# Shaping a minibinder against a phage family protein

The only cysteine of the target, a phage family protein, lay in a loop at the edge of the binding site, beside strands rich in phenylalanine. The binder was a 74-residue minibinder. Every structure and every judgement about binding here came from computation, not experiment.

Target sequence: MIKEVTEQELAEKSVAPRVTKAQIDSLMERVTYTVEQRPGGTTSTFVHAFLDGKFFLATGFSACVNAENFDAEIGERMARGNAEKSAENKLWELEGYRLFATNY

Starting binder: MKVVTVKEDGVEVKVYLDDLNNATGFEVKDKDGNDLFFIASVYYEPFDDALLVVVAYFDPEENSWGIITVEVKR

The predicted pose of the binder on its target:
């Protein structure tokens, strides 16, 4: 946003409403994560992403083929990365629907 | 036909399985027996040859979502 841009100029430049990366980035700041490691003694790690701790967005998953290669920190980081990416994609999808339902 | 049932915080999840332990259906109910809206995602755990079912359900009384995970060994 240009500091000196007026509200009138923004309205004139916005020919049609759209979802922006800035909107999604702002929502991503409100995303929180819970971790579930080794359900049932498996090599799996889940990270669940929630908006404001209440609205489920996505689950990230990682697993090891060989249990000897299991590392809790690496598994969590991979699952977290997957959860974050999936949550972001979900927010794009949901904001797209919200725009459609609100303006068309 | 088999059924795996998990209950957590008054929410009951049933996972219906075929003879090969593939998930073929789901039911999610609150403590009063009412159906809850849910999203079920199935993940394959390769080391143990297991299915991990993540059920995200909506609790209308809390206006929030919860998670229940069900493991199915194949």
């Amino acid at each position: 946003m240009i500091k000196e841009v007026t509200e009138q100029e923004l309205a004139e430049k916005s020919v049609a409403p759209r979802v922006t990366k800035a909107q999604i980035d702002s929502l991503m700041e409100r995303v929180t994560y819970t971790v579930e490691q080794r359900p049932g003694g498996t090599t799996s790690t889940f990270v669940h992403a929630f908006l404001d701790g209440k609205f489920f967005l996505a689950t990230g998953f990682s697993a090891c083929v060989n249990a000897e290669n299991f590392d809790a920190e690496i598994g969590e980081r991979m699952a977290r990365g997957n959860a974050e990416k999936s949550a972001e994609n979900k927010l794009w999808e949901l904001e797209g629907y919200r725009l459609f339902a609100t303006n068309y | 036909m088999k059924v795996v049932t998990v209950k957590e915080d008054g929410v009951e999840v049933k996972v219906y399985l075929d003879d090969l332990n593939n998930a073929t259906g789901f039911e999610v109910k609150d403590k009063d027996g009412n159906d809850l809206f849910f999203i079920a995602s199935v993940y394959y755990e390769p080391f143990d040859d297991a299915l991990l079912v993540v059920v995200a359900y909506f609790d209308p009384e809390e206006n929030s979502w919860g998670i229940i995970t069900v493991e199915v060994k194949r």

Each design was made from, and compared with, the parent sequence, meaning the best one so far.

## 1. Ile67Arg

Ile67Arg made the binder less likely to bind, by the model, and was dropped. On binder strand 6, isoleucine had rested against target His48, Phe50 and Phe56. Arginine gave no reliable pose, probably because its charge suited this aromatic patch poorly.

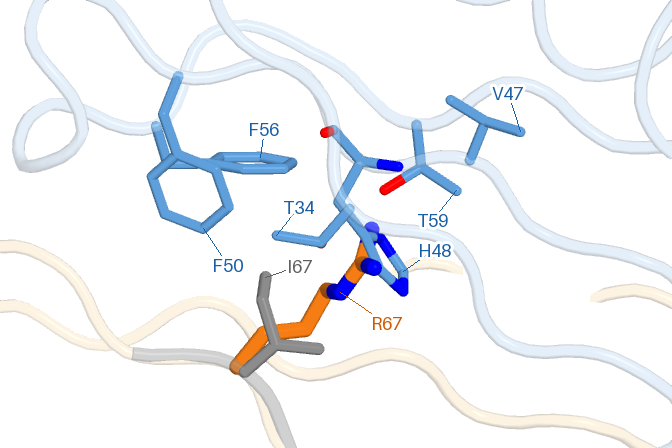
Ile67Arg overlaid on the parent pose near target His48, Phe50 and Phe56, with the old side chain gray, the new one orange and target residues blue. These views use one predicted model apiece and draw its polar contacts as dashes; a bond that most other predictions lack is treated as absent in the text.

## 2. Trp65Phe

With Trp65Phe, the model rated binding more likely, and this became the parent sequence. Both strand 6 residues packed against target Phe55 and Phe56 and shared a backbone hydrogen bond with target Lys54. The smaller ring may have fitted more easily, but the contacts did not explain the gain.

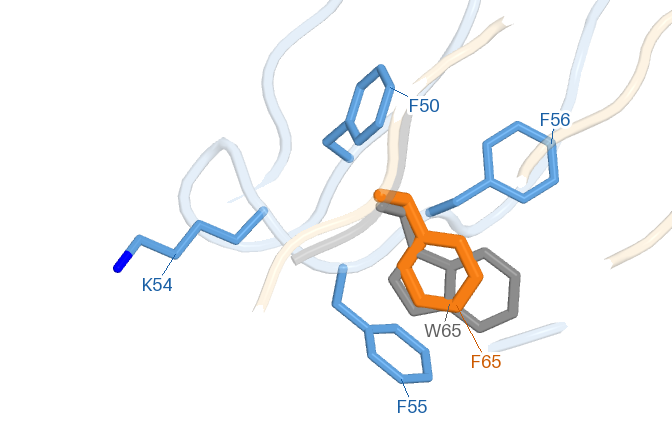
Trp65Phe beside target Lys54, Phe55 and Phe56.

## 3. Leu52Lys/Asn63Thr

Leu52Lys/Asn63Thr was far less likely to bind, by the model, and was discarded. Leu52, on strand 5, had met target Arg38 and Phe46, whereas Asn63, on strand 6, only grazed target Lys54. No dependable pose emerged. I suspect the charge placed against Phe46, though the substitutions were not separated.

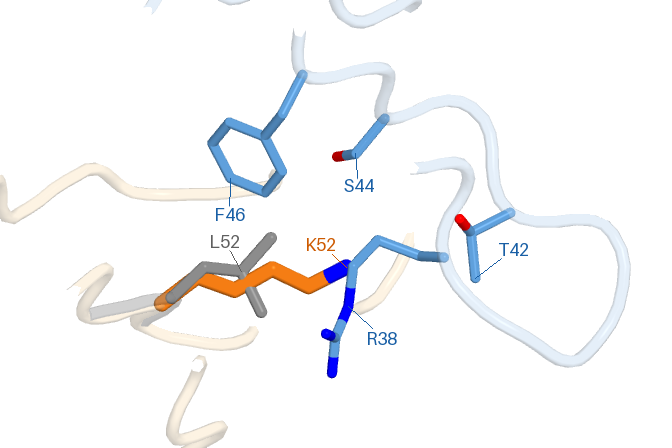
Leu52Lys overlaid on the parent pose near target Arg38 and Phe46.

## 4. Ile39Phe/Glu45Leu

Ile39Phe/Glu45Leu left the modelled chance of binding about level, so the parent sequence stayed. On strand 4, Phe39 loosened isoleucine's contact with target Phe56. Leu45 traded glutamate's hydrogen bonds to target Thr43 and Ser44 for packing on Thr42, Ser44 and Phe61, perhaps an even exchange.

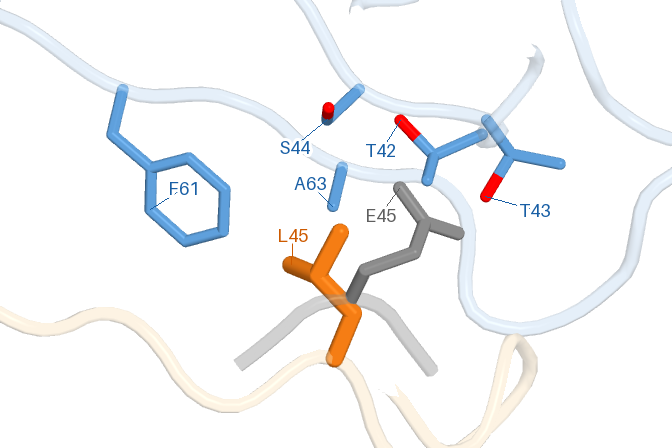
Glu45Leu among target Thr42, Thr43, Ser44 and Phe61.

## 5. Glu45Asp/Leu52Phe

The model found Glu45Asp/Leu52Phe more likely to bind, and both substitutions were kept. The shorter Asp45 still hydrogen-bonded to target Thr43 and Ser44 and now touched Ala63. Phe52 left target Arg38 but spread across Pro39, Thr42, Ser44 and Phe46. Either the compact acid or the broader ring could have helped.

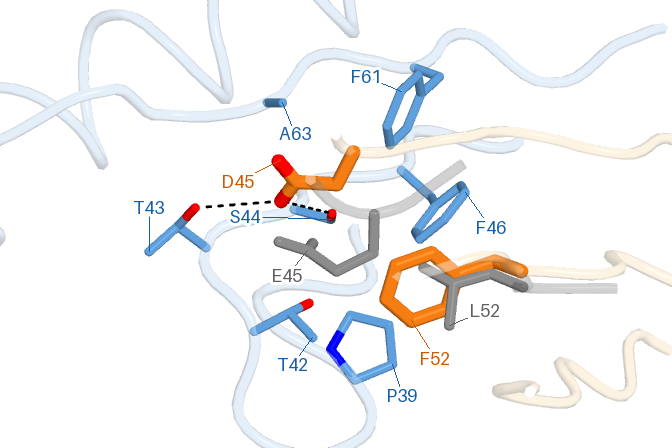
Glu45Asp/Leu52Phe with target Pro39, Thr42, Thr43, Ser44, Phe46 and Ala63.

## 6. Ser64Trp

Ser64Trp lowered the predicted likelihood of binding and was not kept. Both residues lay against target Lys54 from strand 6. The bulky indole found no new partner, but the contacts gave no clear reason for the loss.

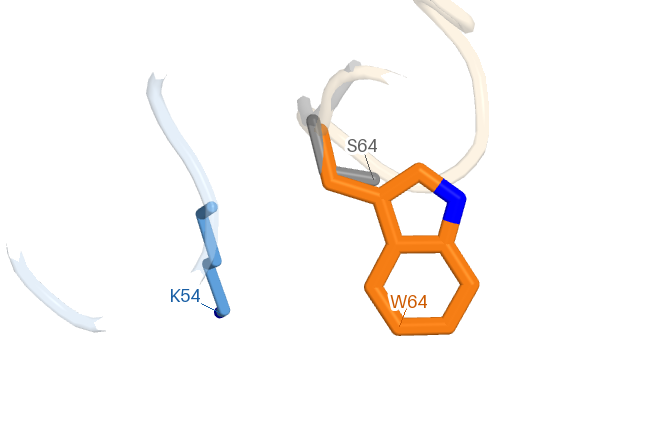
Ser64Trp next to target Lys54.

## 7. Val54Asn/Phe65Trp

Val54Asn/Phe65Trp was rejected as much less likely to bind, by the model. Val54, on strand 5, had packed against target Phe46, and Phe65 against Phe55 and Phe56, but the variant had no trustworthy pose. Since the starting binder had accommodated Trp65, the polar amide facing Phe46 seemed the likelier cause.

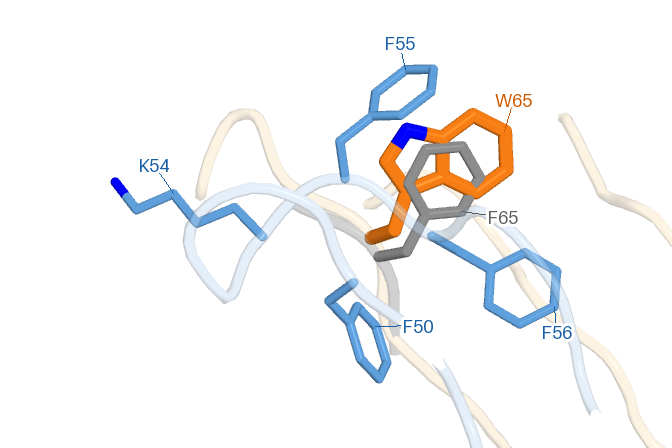
Phe65Trp overlaid on the parent pose near target Phe55 and Phe56.

## 8. Val54Tyr/Glu62Lys

Predicted binding became far less likely with Val54Tyr/Glu62Lys, which was set aside. The model could not place this binder with confidence. Tyrosine may have crowded valine's spot against target Phe46, although the charge reversal at loop position 62, which had brushed target Lys54, could also have hurt.

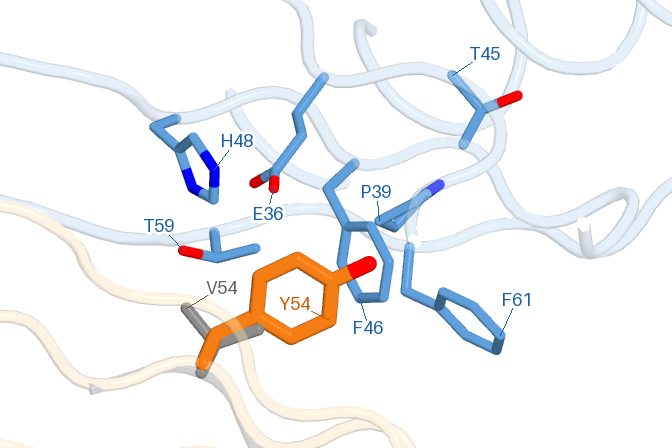
Val54Tyr overlaid on the parent pose near target Phe46, His48 and Phe61.

## 9. Ala56Lys/Glu62Asp

Ala56Lys/Glu62Asp was also far less likely to bind, by the model, and was abandoned. Binder Ala56, on strand 5, had sat against target Phe56, and no convincing pose remained. A long, charged replacement for that methyl looked more disruptive than shortening the peripheral acid near target Lys54.

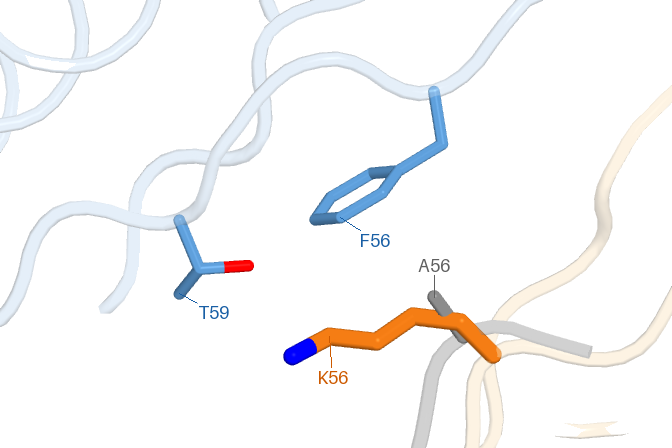
Ala56Lys with target Phe56 and Thr59.

## 10. Tyr43Phe/Ile67Met

After Tyr43Phe/Ile67Met, the model judged binding about as likely as before, and the parent sequence stood. Phe43, on strand 4, retained tyrosine's packing on target Phe46, Thr59 and Phe61, while Met67 still met His48, Phe50 and Phe56. Binder Asp45 lost its bond to target Thr43, but the hydrophobic coverage apparently sufficed.

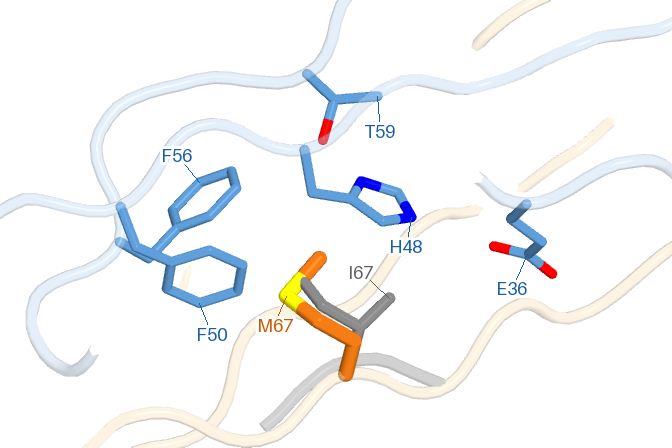
Ile67Met against target His48, Phe50 and Phe56.

## 11. Asp45Asn/Phe52Leu

Asp45Asn/Phe52Leu made no real difference to the predicted chance of binding and was not adopted. Asn45 kept the hydrogen bond to target Ser44 but not Thr43. Leu52 gave up target Pro39 and Thr42, held Ser44 and Phe46, and reached Phe61. Neither the charge nor the ring seemed indispensable.

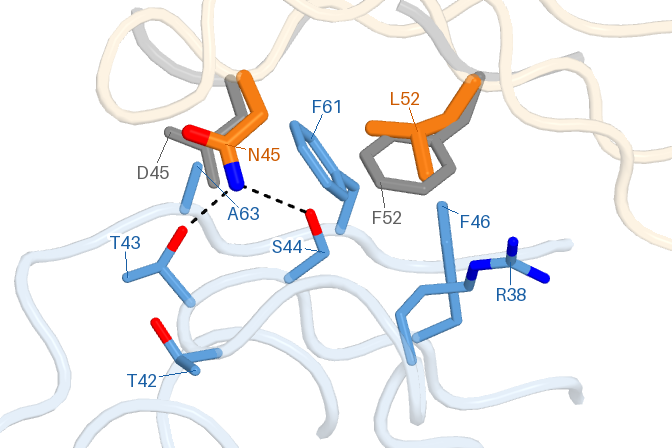
Asp45Asn/Phe52Leu near target Thr43, Ser44, Phe46 and Phe61.

## 12. Tyr43Phe/Phe52Leu

By the model, Tyr43Phe/Phe52Leu was less likely to bind, so it was dropped. Phe43 packed as tyrosine had, but Leu52 exchanged target Pro39, Thr42 and Ser44 for Arg38 and Phe61. Binder Asp45 lost target Thr43 and Ala63, while binder Glu71 gained a salt bridge to Arg38. Each substitution had been tolerated in another pairing, so small costs may have added up.

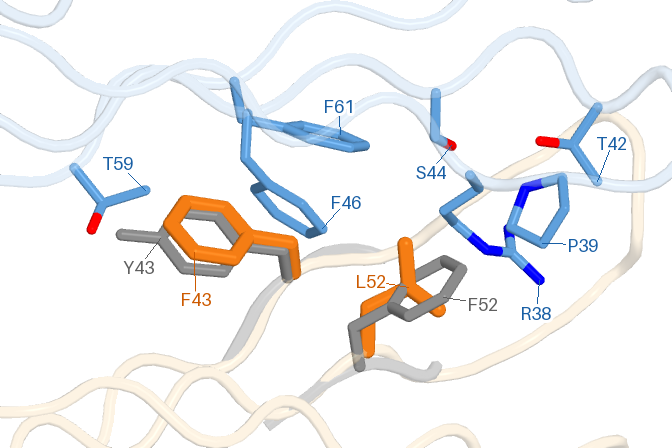
Tyr43Phe/Phe52Leu near target Arg38, Phe46, Thr59 and Phe61.

## 13. Phe47Gly/Glu71Leu

Phe47Gly/Glu71Leu was far more likely to bind, by the model, and became the parent sequence. In the binder loop, Phe47 had leaned on target Ala63, Cys64 and Val65; glycine instead made a backbone hydrogen bond with Cys64. On strand 6, Leu71 only skimmed target Gly40, where glutamate had packed, while binder Arg74 gained a hydrogen bond to the Gly40 backbone and contact with Thr42. Removing the ring plausibly let the backbones meet, but Leu71 may have shared the credit.

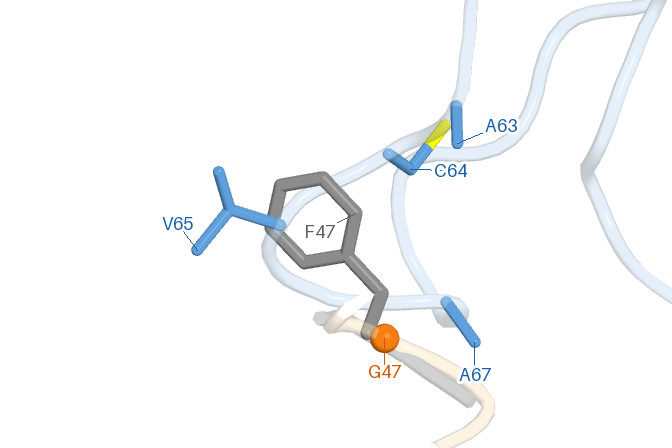
Phe47Gly beside target Ala63, Cys64 and Val65.

## 14. Phe26Tyr/Asp48Ser

Phe26Tyr/Asp48Ser raised the modelled likelihood of binding and was carried forward. Position 26, on strand 3, had no lasting target contact with either ring. In the loop, Ser48 kept aspartate's packing on target Thr42 and its bond to the Thr43 backbone, but lost the bond to that side chain. Binder Asp45 now also packed on Thr43 and bonded to its backbone, perhaps because a neighboring acid had gone.

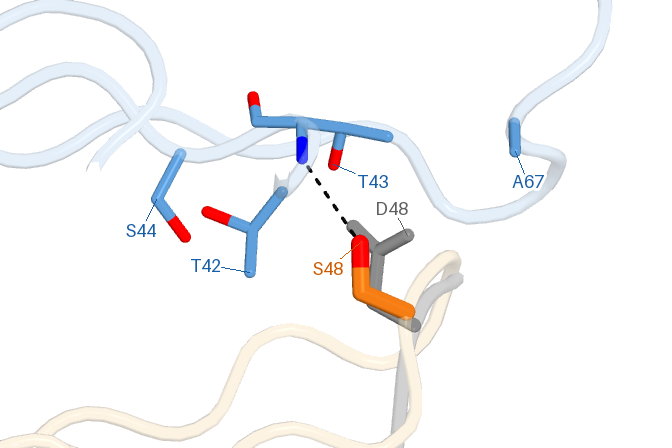
Asp48Ser near target Thr42, Thr43 and Ser44.

## 15. Gly47Ala

Gly47Ala was about as likely to bind as its parent, by the model, and glycine stayed. Alanine preserved the backbone bond with target Cys64 and added packing on Cys64, Asn66 and Ala67. This suggested that a small residue was enough, without glycine's special flexibility.

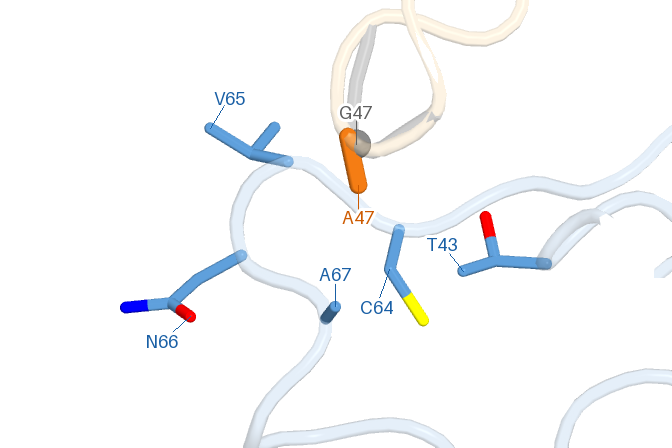
Gly47Ala beside target Cys64, Asn66 and Ala67.

## 16. Ser48Asp/Phe65Val

The predicted likelihood of binding fell sharply with Ser48Asp/Phe65Val, and both were discarded. Asp48 regained its bond to the target Thr43 side chain, as binder Asp45 lost its packing and backbone bond there. Val65 still met target Lys54 and Phe56 but no longer reached Phe55. Asp48 had served in earlier parents, so the missing ring probably mattered more.

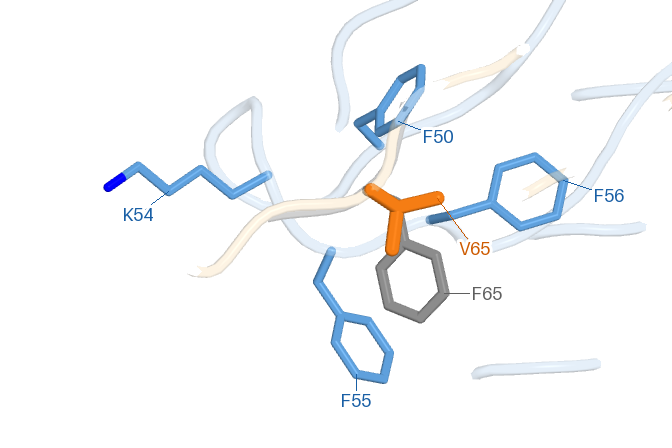
Phe65Val beside target Lys54, Phe55 and Phe56.

## 17. Tyr43Asn/Phe52Asn

The model rated Tyr43Asn/Phe52Asn far less likely to bind, leaving the parent sequence in place. Asn43 lost target Thr59, and Asn52 lost Pro39 and Thr42 while hydrogen-bonding to Ser44. Binder Arg74 also released target Gly40. Both amides still touched target Phe46, but presumably covered it poorly.

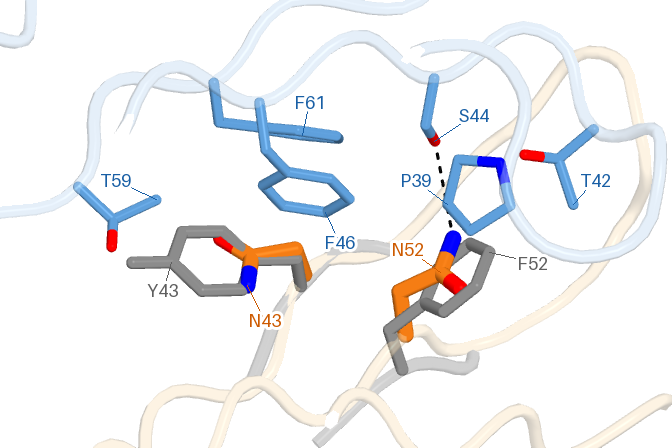
Tyr43Asn/Phe52Asn around target Ser44, Phe46, Thr59 and Phe61.

## 18. Tyr43Phe/Ser48Asp

Tyr43Phe/Ser48Asp left predicted binding about equally likely and was not retained. Phe43 again covered target Phe46, Thr59 and Phe61, and Asp48 bonded to the target Thr43 side chain as binder Asp45 let go of that residue. The tie cautioned against crediting Ser48 alone for design 14.

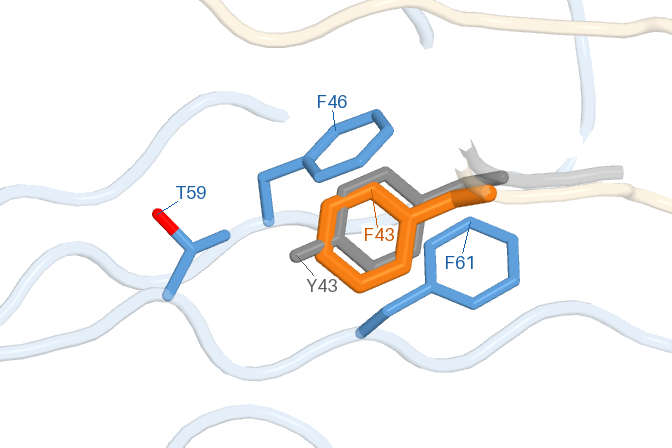
Tyr43Phe against target Phe46, Thr59 and Phe61.

## 19. Pro46Tyr/Phe52Glu

Pro46Tyr/Phe52Glu was much less likely to bind, by the model, and was rejected. Loop residue Pro46 had touched target Val65, and Phe52 had spanned target Pro39, Thr42, Ser44 and Phe46. No credible pose survived. A charge against Phe46 was again suspect, though replacing proline may also have reshaped the loop.

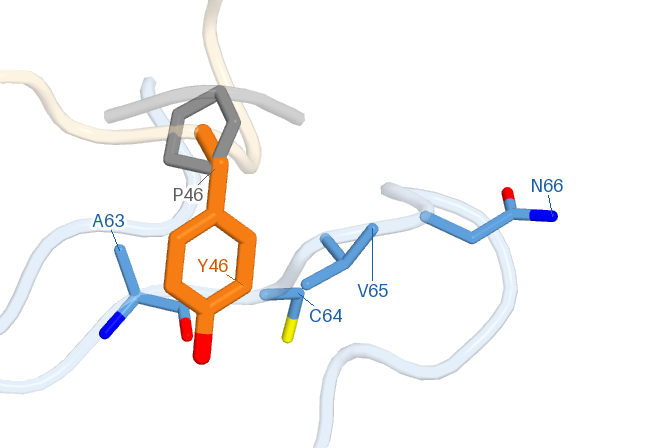
Pro46Tyr overlaid on the parent pose near target Cys64 and Val65.

## What the target wanted

Design 14 was the best overall, with a confidently predicted interface, and was far more likely to bind than the start, by the model. It carried Phe26Tyr/Glu45Asp/Phe47Gly/Asp48Ser/Leu52Phe/Trp65Phe/Glu71Leu.

Final binder: MKVVTVKEDGVEVKVYLDDLNNATGYEVKDKDGNDLFFIASVYYDPGSDALFVVVAYFDPEENSFGIITVLVKR

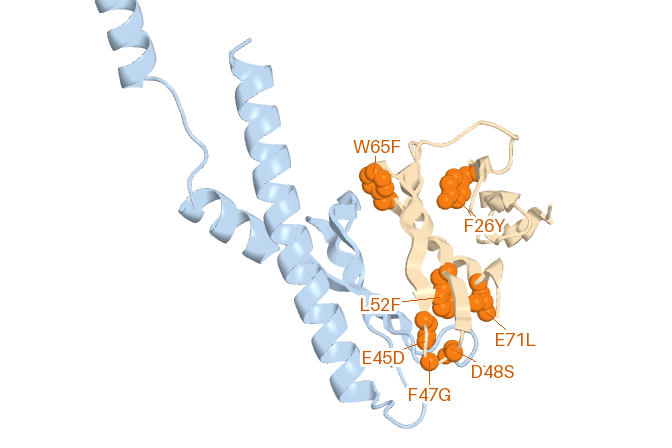
The final complex, with the target pale blue, the binder pale orange and side chains that differ from the start as orange spheres.

The predictions favored hydrophobic cover for the target's phenylalanines. Around target Phe46, that meant a ring at binder position 43, phenylalanine or sometimes leucine at 52, and compact valine at 54. Around target Phe56, it meant alanine at binder position 56, phenylalanine at 65, and isoleucine or methionine at 67.

At the target's loops, the model favored glycine or alanine at binder position 47, bonding through its backbone to Cys64. Short polar residues at 45 and 48 suited target Thr42 to Ser44, although leucine at 45 was tolerated in an earlier design. Binder Arg74 reached target Gly40 but was never varied.

The predictions argued against charges at binder positions 52, 56 and 67, asparagine at 43, 52 and 54, excess bulk at 47, 54 and 64, and loss of the ring at 65. Only the warnings at 64 and 67 rested on single substitutions; the others were inferred from pairs.